An exposed phenylalanine on a helix of Csm2, a CRISPR system Cms protein from Cruoricaptor ignavus, marked the largely helical site addressed by this nanobody. All structures and binding effects were computed rather than measured, and may be mistaken.

Target sequence: MPTMTEMANDVKTKYFSQTFDNLLKLGDSEKAKDMDIDKTFKDIEGFIEYTYATNNPNRKQESITTHQLRNVFSKIVGVKEVSELKMIRPNLAYISARQSNKKAKEFMSFVDLLIQNVNSKEQLESFKKTMEAFVAYHKFHK

Starting nanobody: QVQLVESGGGLVQAEGSLRLSCLVSGDGFNSFIMGWYRQAPGKQREFVARIILLDRKNYADSVRGRFTISKDNSKKTLYLQMGSLQPEDTAVYYCRLVGFLDYWGQGTQVTVSS

The two are predicted to dock like this:
């Protein structure tokens, strides 16, 4: 069984190899001017499509539900300080450990990796925009 | 609580124009995606236009070049400027905000007569 770190790095490599740093710049209009915004949104959509889709109609491959995504987001939406965000990490690890669904574990592990990289208030606001994008794109595949 | 109220619908002749408005009350304005959908009688609801974060705009092929989506942050209002209207554009038009929460308006009727 891959670790949370291994799962998160695999997601980063597969879906965000050129755009990972952009995920923490979306809320900063000055930094957003210098990024390939269309590729960043396309990469987000591709990752979320992976987390939603099942390629095996007769197998036990589950997708992440809107409820699972919104439960994670309810913990994040009210956070105002970087230190508050870091304190959510043990809860994400607990939630991830209870999942039998690989895609849910990968998602939670990747969110944890993003949190680890949030070190400023600007990055916190960008992280929230990225989480909002995850929810928004997930809604499009329903 | 967030509410979406559409207005500006009505009866218009072919080749005419209308501007739809969607007033957003509460904290939902500037959701990651703000957009318009429509539903003609007996048909599935379909995408028309959206504004994505950082003012990225997308249009359905059927309306590209004829419709323009915009917003006014000070009025917390999303707009759809519809030009060169055809009878096929007849539908109920819905405002939608998609972010952490997913909100739909009540709809406004647009009827294009030939």
């Amino acid at each position: 069984m891959p670790t949370m770190t291994e799962m998160a790095n695999d997601v980063k490599t597969k879906y965000f190899s050129q755009t990972f740093d952009n995920l923490l710049k979306l809320g900063d209009s000055e930094k957003a001017k210098d990024m390939d915004i269309d590729k960043t949104f396309k990469d987000i959509e591709g990752f979320i499509e992976y987390t939603y889709a099942t390629n095996n109609p007769n197998r036990k491959q589950e997708s992440i539900t809107t409820h699972q995504l919104r439960n994670v987001f309810s913990k994040i939406v009210g956070v105002k300080e970087v230190s508050e965000l870091k304190m959510i990490r043990p809860n994400l690890a607990y939630i991830s450990a209870r999942q039998s669904n690989k895609k849910a574990k990968e998602f939670m592990s990747f969110v944890d990796l993003l949190i680890q990289n949030v070190n400023s208030k600007e990055q916190l606001e960008s992280f929230k925009k990225t989480m909002e994008a995850f929810v928004a794109y997930h809604k499009f595949h329903k | 609580q967030v509410q979406l109220v559409e207005s500006g619908g009505g009866l218009v002749q072919a080749e005419g124009s209308l501007r739809l408005s969607c007033l957003v009350s509460g904290d939902g304005f500037n959701s990651f995606i703000m957009g318009w959908y429509r539903q003609a009688p007996g048909k599935q609801r379909e995408f028309v236009a959206r504004i994505i974060l950082l003012d990225r705009k997308n249009y359905a092929d059927s309306v590209r070049g004829r419709f323009t989506i915009s917003k006014d942050n000070s009025k917390k209002t999303l707009y759809l400027q519809m030009g060169s209207l055809q009878p096929e554009d007849t539908a109920v038009y819905y405002c939608r905000l998609v972010g952490f929460l997913d909100y739909w308006g009540q709809g406004t009727q647009v009827t294009v007569s030939s």

Residues were numbered sequentially along each chain, without an antibody scheme. The phenylalanine, target Phe41, met binder Phe32 in CDR1 and Ile52 and Arg56 in CDR2, while CDR3 lay mainly against the target stretch from Met131 to Lys139. Each variant was made from, and compared with, the best design so far, called the baseline.

Ile52Leu, in CDR2, was predicted to be very harmful. Isoleucine had rested against target Phe41, and with leucine the complex could not be modelled reliably. Since the two side chains are equal in size, the position of the branch probably mattered.

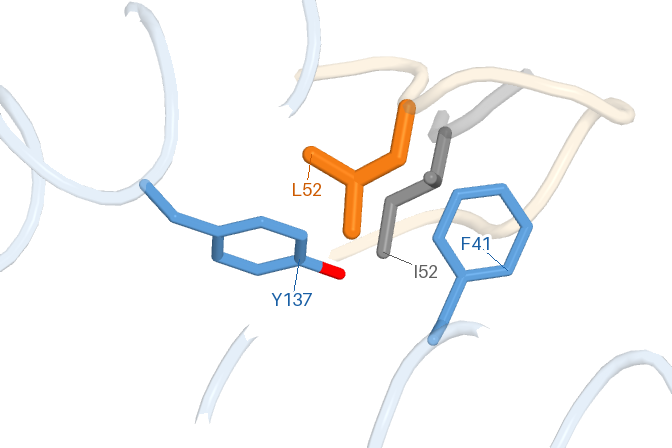
Ile52Leu beside target Phe41 and Tyr137, with the old side chain in gray, the new one in orange and target residues in blue. The close-ups each come from a single predicted structure, whose polar contacts are dashed; the discussion ignores those that don't recur across predictions.

For Val98Ile, in CDR3, the predicted effect was neutral. Both side chains met target Ala136 and Lys139, so the extra carbon found no new partner, and valine was retained.

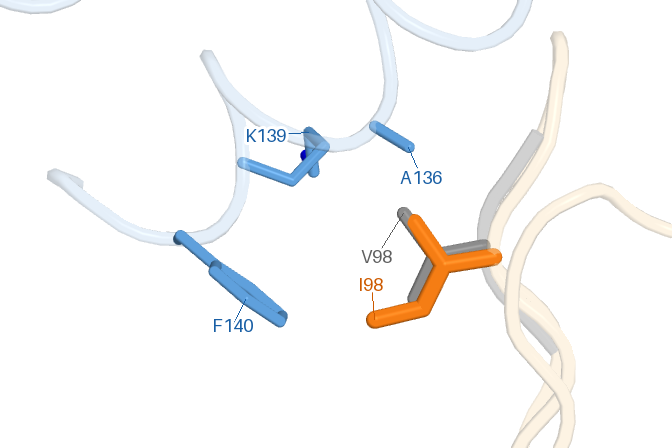
Val98Ile with target Ala136, Lys139 and Phe140.

Ser31Asp/Val98Thr was far inferior by the score, and gave no dependable pose. Binder Ser31, in CDR1, had grazed target Glu132, which an aspartate might repel. Threonine put a hydroxyl where valine had offered a methyl group near target Ala136 and Lys139. Either mutation could have been responsible.

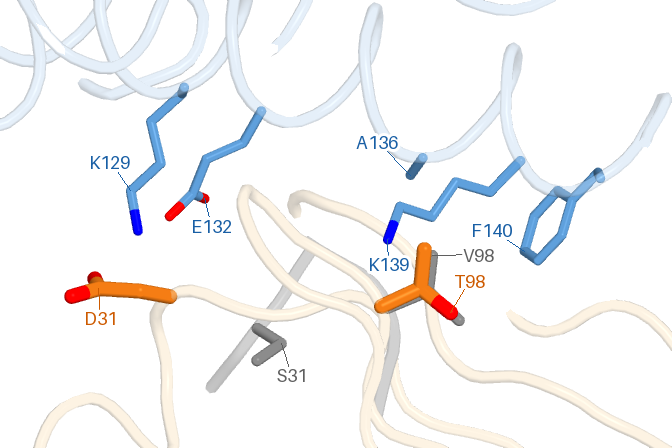
Ser31Asp/Val98Thr with target Lys129, Glu132, Ala136, Lys139 and Phe140.

Arg56Ile/Phe100Trp was predicted to be harmless but no improvement, and was not kept. In CDR2, Ile56 preserved the contacts with target Ile37 and Phe41 but gave up the salt bridge to Asp38. In CDR3, Trp100 kept the phenylalanine's partners, reached target Val135 and made a backbone hydrogen bond with Lys139. A gain at one position may have offset a loss at the other.

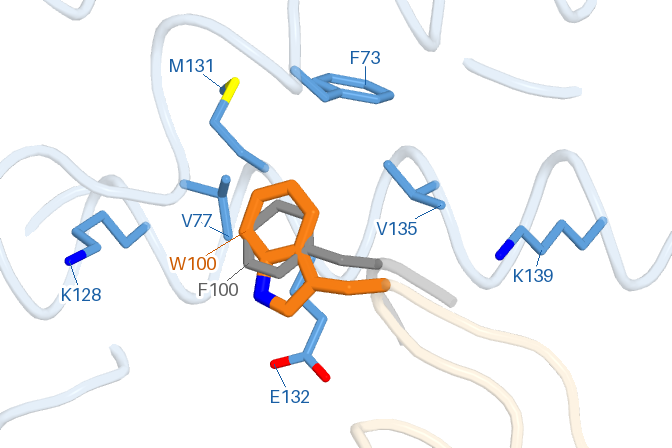
Phe100Trp among target Phe73, Val77, Met131, Glu132, Val135 and Lys139.

Leu54Tyr/Arg56Tyr, both in CDR2, had a positive predicted effect and became the baseline. Leucine had touched only target Ala32 and Ile37. Tyr54 also lay against Leu26 and Ser29 and hydrogen-bonded to the target backbone at Leu26, Asp28 and Ser29. Tyr56 exchanged the salt bridge with target Asp38 for a hydrogen bond and stayed against Phe41. Elsewhere, binder framework residues Tyr37 and Phe47 reached target Phe140. Tyrosine plausibly suited this surface by pairing a ring for nonpolar neighbours with a hydroxyl for polar ones, although neither mutation was tested alone.

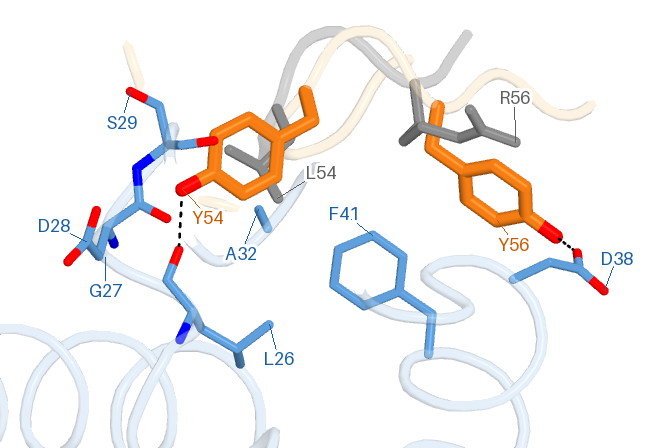
Leu54Tyr/Arg56Tyr with target Leu26 to Ser29, Ala32, Asp38 and Phe41.

The predicted effect of Tyr56Phe/Val98Ser was strongly negative. Phe56 still lay against target Asp38 and Phe41, but lacked the hydroxyl for the hydrogen bond. The small, polar Ser98 lost target Lys139 and scarcely reached Ala136, and binder Ile33 parted from target Phe140. Both the missing bond and the thinner packing could have contributed.

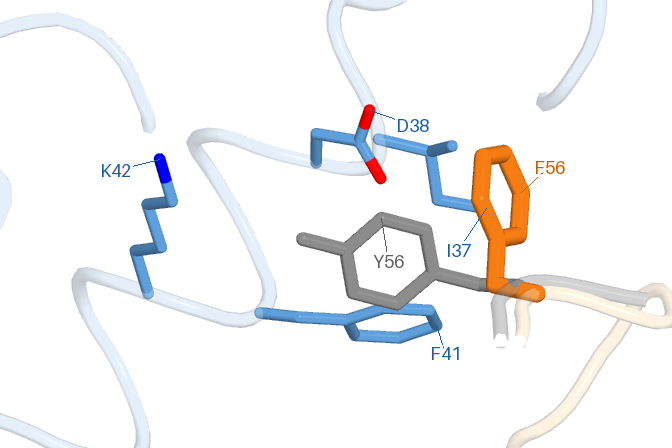
Tyr56Phe with target Ile37, Asp38, Phe41 and Lys42.

Gly99Ile, in CDR3, was far inferior to the baseline by the score. Glycine had skimmed target Glu132, Val135 and Ala136, and the variant could not be placed with confidence. There may have been no room for a side chain so near the helix, or the loop may have needed the backbone freedom of glycine.

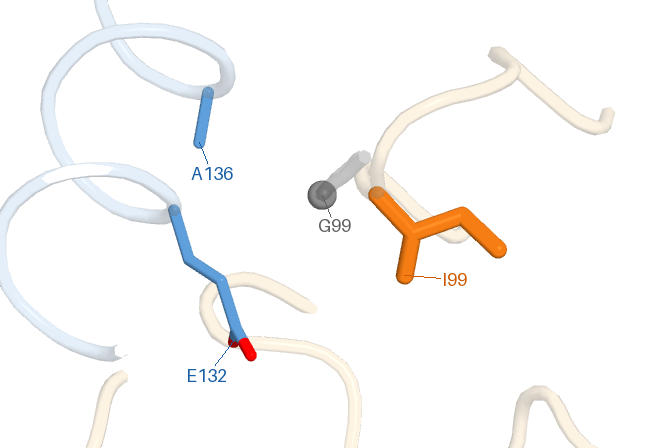
Gly99Ile with target Glu132 and Ala136.

Phe32Asn was predicted to be severely harmful. The CDR1 ring had been nestled among target Phe41, Glu132, Ala133, Ala136 and Tyr137, and the residue made a backbone hydrogen bond with Glu132. A short, polar asparagine presumably could not fill this largely nonpolar hollow, and no reliable complex emerged.

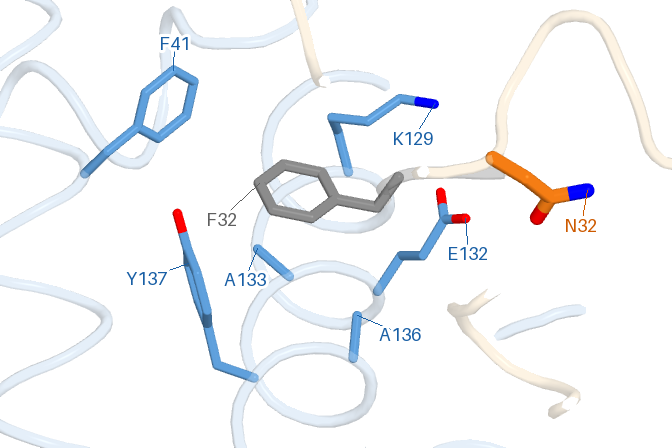
Phe32Asn, laid onto the baseline pose, with target Phe41, Glu132, Ala133, Ala136 and Tyr137.

Ile33Thr, also in CDR1, was about level with the baseline by the score and was not adopted. Isoleucine had met target Ala136, Tyr137 and Phe140, whereas threonine kept only Phe140. The framework contacts with Phe140 disappeared, as did a salt bridge from binder Arg50 to target Glu45. In possible compensation, binder Val98 reached target Phe140 and binder Phe100 regained target Val77.

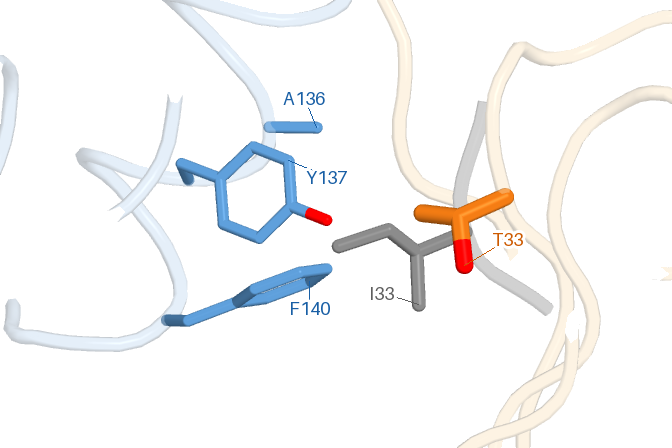
Ile33Thr with target Ala136, Tyr137 and Phe140.

Val98Ile, now made on the baseline carrying Tyr54 and Tyr56, was predicted to be helpful and was carried forward. Isoleucine kept target Ala136 and Lys139 and this time extended to Phe140, while binder Tyr37 lost its contact with that ring. The same mutation had been neutral in the starting design, so the CDR2 tyrosines may have shifted the pose enough to bring Phe140 within reach.

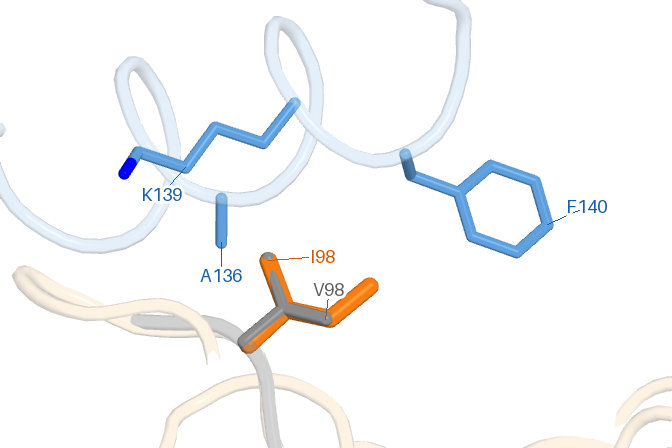
Val98Ile beside target Ala136, Lys139 and Phe140.

Ile33Pro had a large negative predicted effect. Isoleucine had lain against target Ala136, Tyr137 and Phe140, but with proline the pose was uncertain. Because threonine had been tolerated despite losing contacts, the likelier cause was distortion of CDR1 by proline, which restricts the backbone and lacks an amide hydrogen.

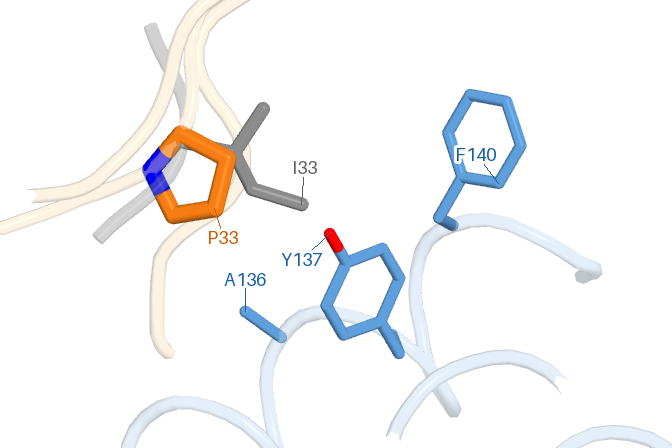
Ile33Pro with target Ala136, Tyr137 and Phe140.

By the score, Phe32Tyr was far inferior. The ring remained against target Phe41 and gained Lys129, but the Tyr137 contact and the backbone hydrogen bond with Glu132 were lost. Binder Leu53 also came away from target Leu26 and Lys129. The hollow apparently could not accept an added hydroxyl without disturbing its surroundings.

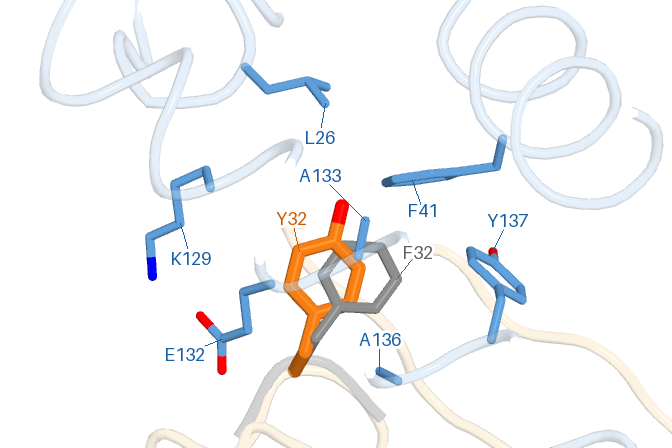
Phe32Tyr with target Leu26, Phe41, Lys129, Glu132 and Tyr137.

Leu53Met/Tyr54Ser, in CDR2, was predicted to be very harmful, and yielded no trustworthy pose. Serine was probably too short to reproduce the tyrosine's packing and its hydrogen bonds to the target backbone. The more flexible methionine might also have fitted target Leu26 and Lys129 less well than leucine, and the two effects could not be separated.

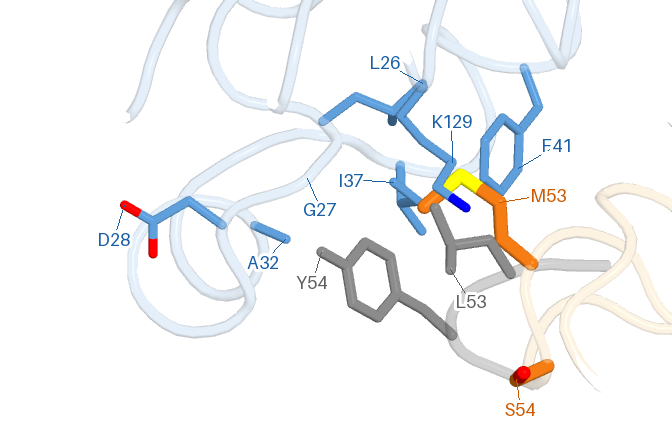
Leu53Met/Tyr54Ser, laid onto the baseline pose, with target Leu26, Asp28, Ala32, Ile37 and Lys129.

Phe100Trp on its own was superior by the score and joined the baseline. At this stage the phenylalanine had touched only target Phe73 and Glu132. Tryptophan added Val77, Met131 and Val135, along with a backbone hydrogen bond with Lys139, so the larger ring seemed to cover this hydrophobic patch more fully. Its benefit may earlier have been masked by Arg56Ile, although the baseline had also changed since then.

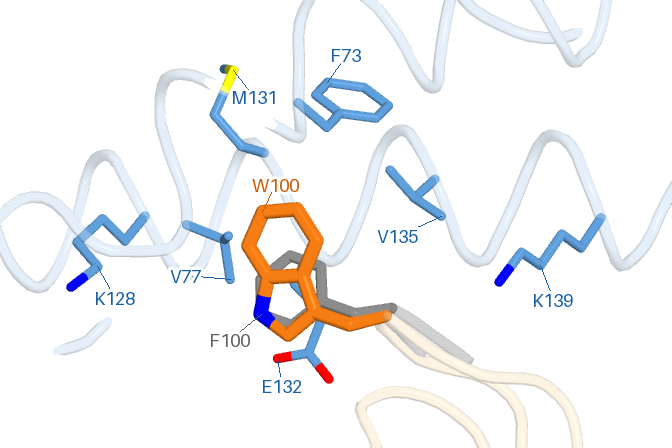
Phe100Trp with target Phe73, Val77, Met131, Glu132, Val135 and Lys139.

For Gly99Ala, the predicted effect was strongly negative. Glycine had brushed target Glu132, Val135, Ala136 and Lys139, whereas alanine pressed on Glu132 alone. Binder Tyr54 lost its packing against target Leu26, although binder Leu53 gained Phe41 of the target. Together with Gly99Ile, this suggested that even a methyl group upset the close approach or the shape of CDR3.

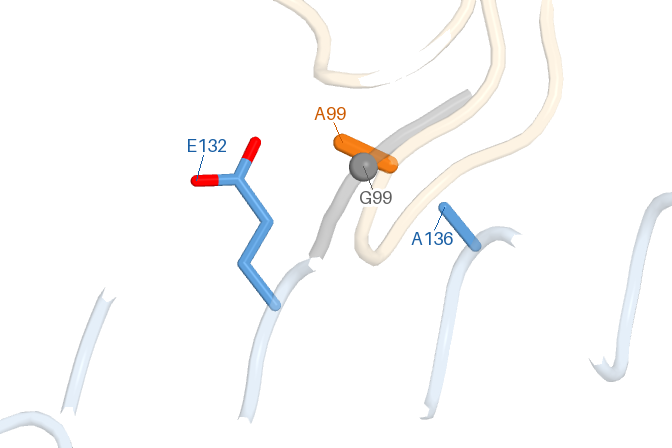
Gly99Ala with target Glu132 and Ala136.

The best design overall carried Leu54Tyr/Arg56Tyr/Val98Ile/Phe100Trp. It was far superior to the starting nanobody by the score, and its interface was predicted with confidence.

Final sequence: QVQLVESGGGLVQAEGSLRLSCLVSGDGFNSFIMGWYRQAPGKQREFVARIILYDYKNYADSVRGRFTISKDNSKKTLYLQMGSLQPEDTAVYYCRLIGWLDYWGQGTQVTVSS

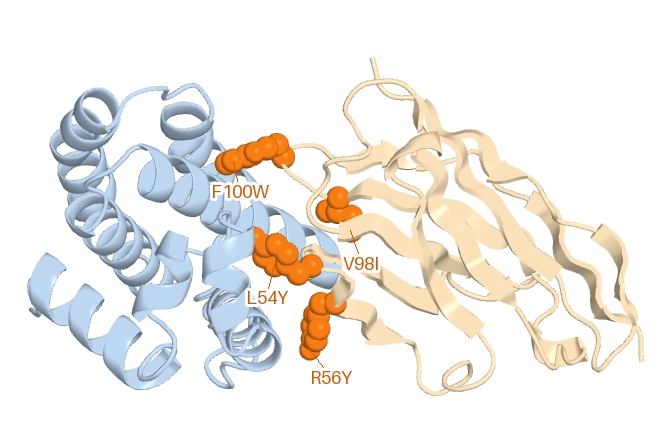
The whole final complex, with the target in pale blue, the binder in pale orange and the side chains that differ from the start as orange spheres.

Against this target, the predictions favored an interface carried by aromatic binder residues, each matched to its surroundings. Position 32 called for phenylalanine in the hollow between target Phe41 and Tyr137, and position 100 for tryptophan over target Phe73, Val77, Met131 and Val135. Tyrosines at 54 and 56 were favored as a pair, packing while hydrogen-bonding to the target backbone around Leu26 and to Asp38. Branched aliphatic residues supported these rings, with binder Ile52 against target Phe41 and, once the tyrosines were present, binder Ile98 against target Phe140. Position 33 accepted isoleucine or threonine, and position 99 was best left as glycine. The predictions disfavored asparagine or tyrosine at 32, proline at 33, leucine at 52 and added bulk at 99. Small polar residues at 54 or 98 and loss of the hydroxyl at 56 also appeared unfavorable, though only on the evidence of paired mutations.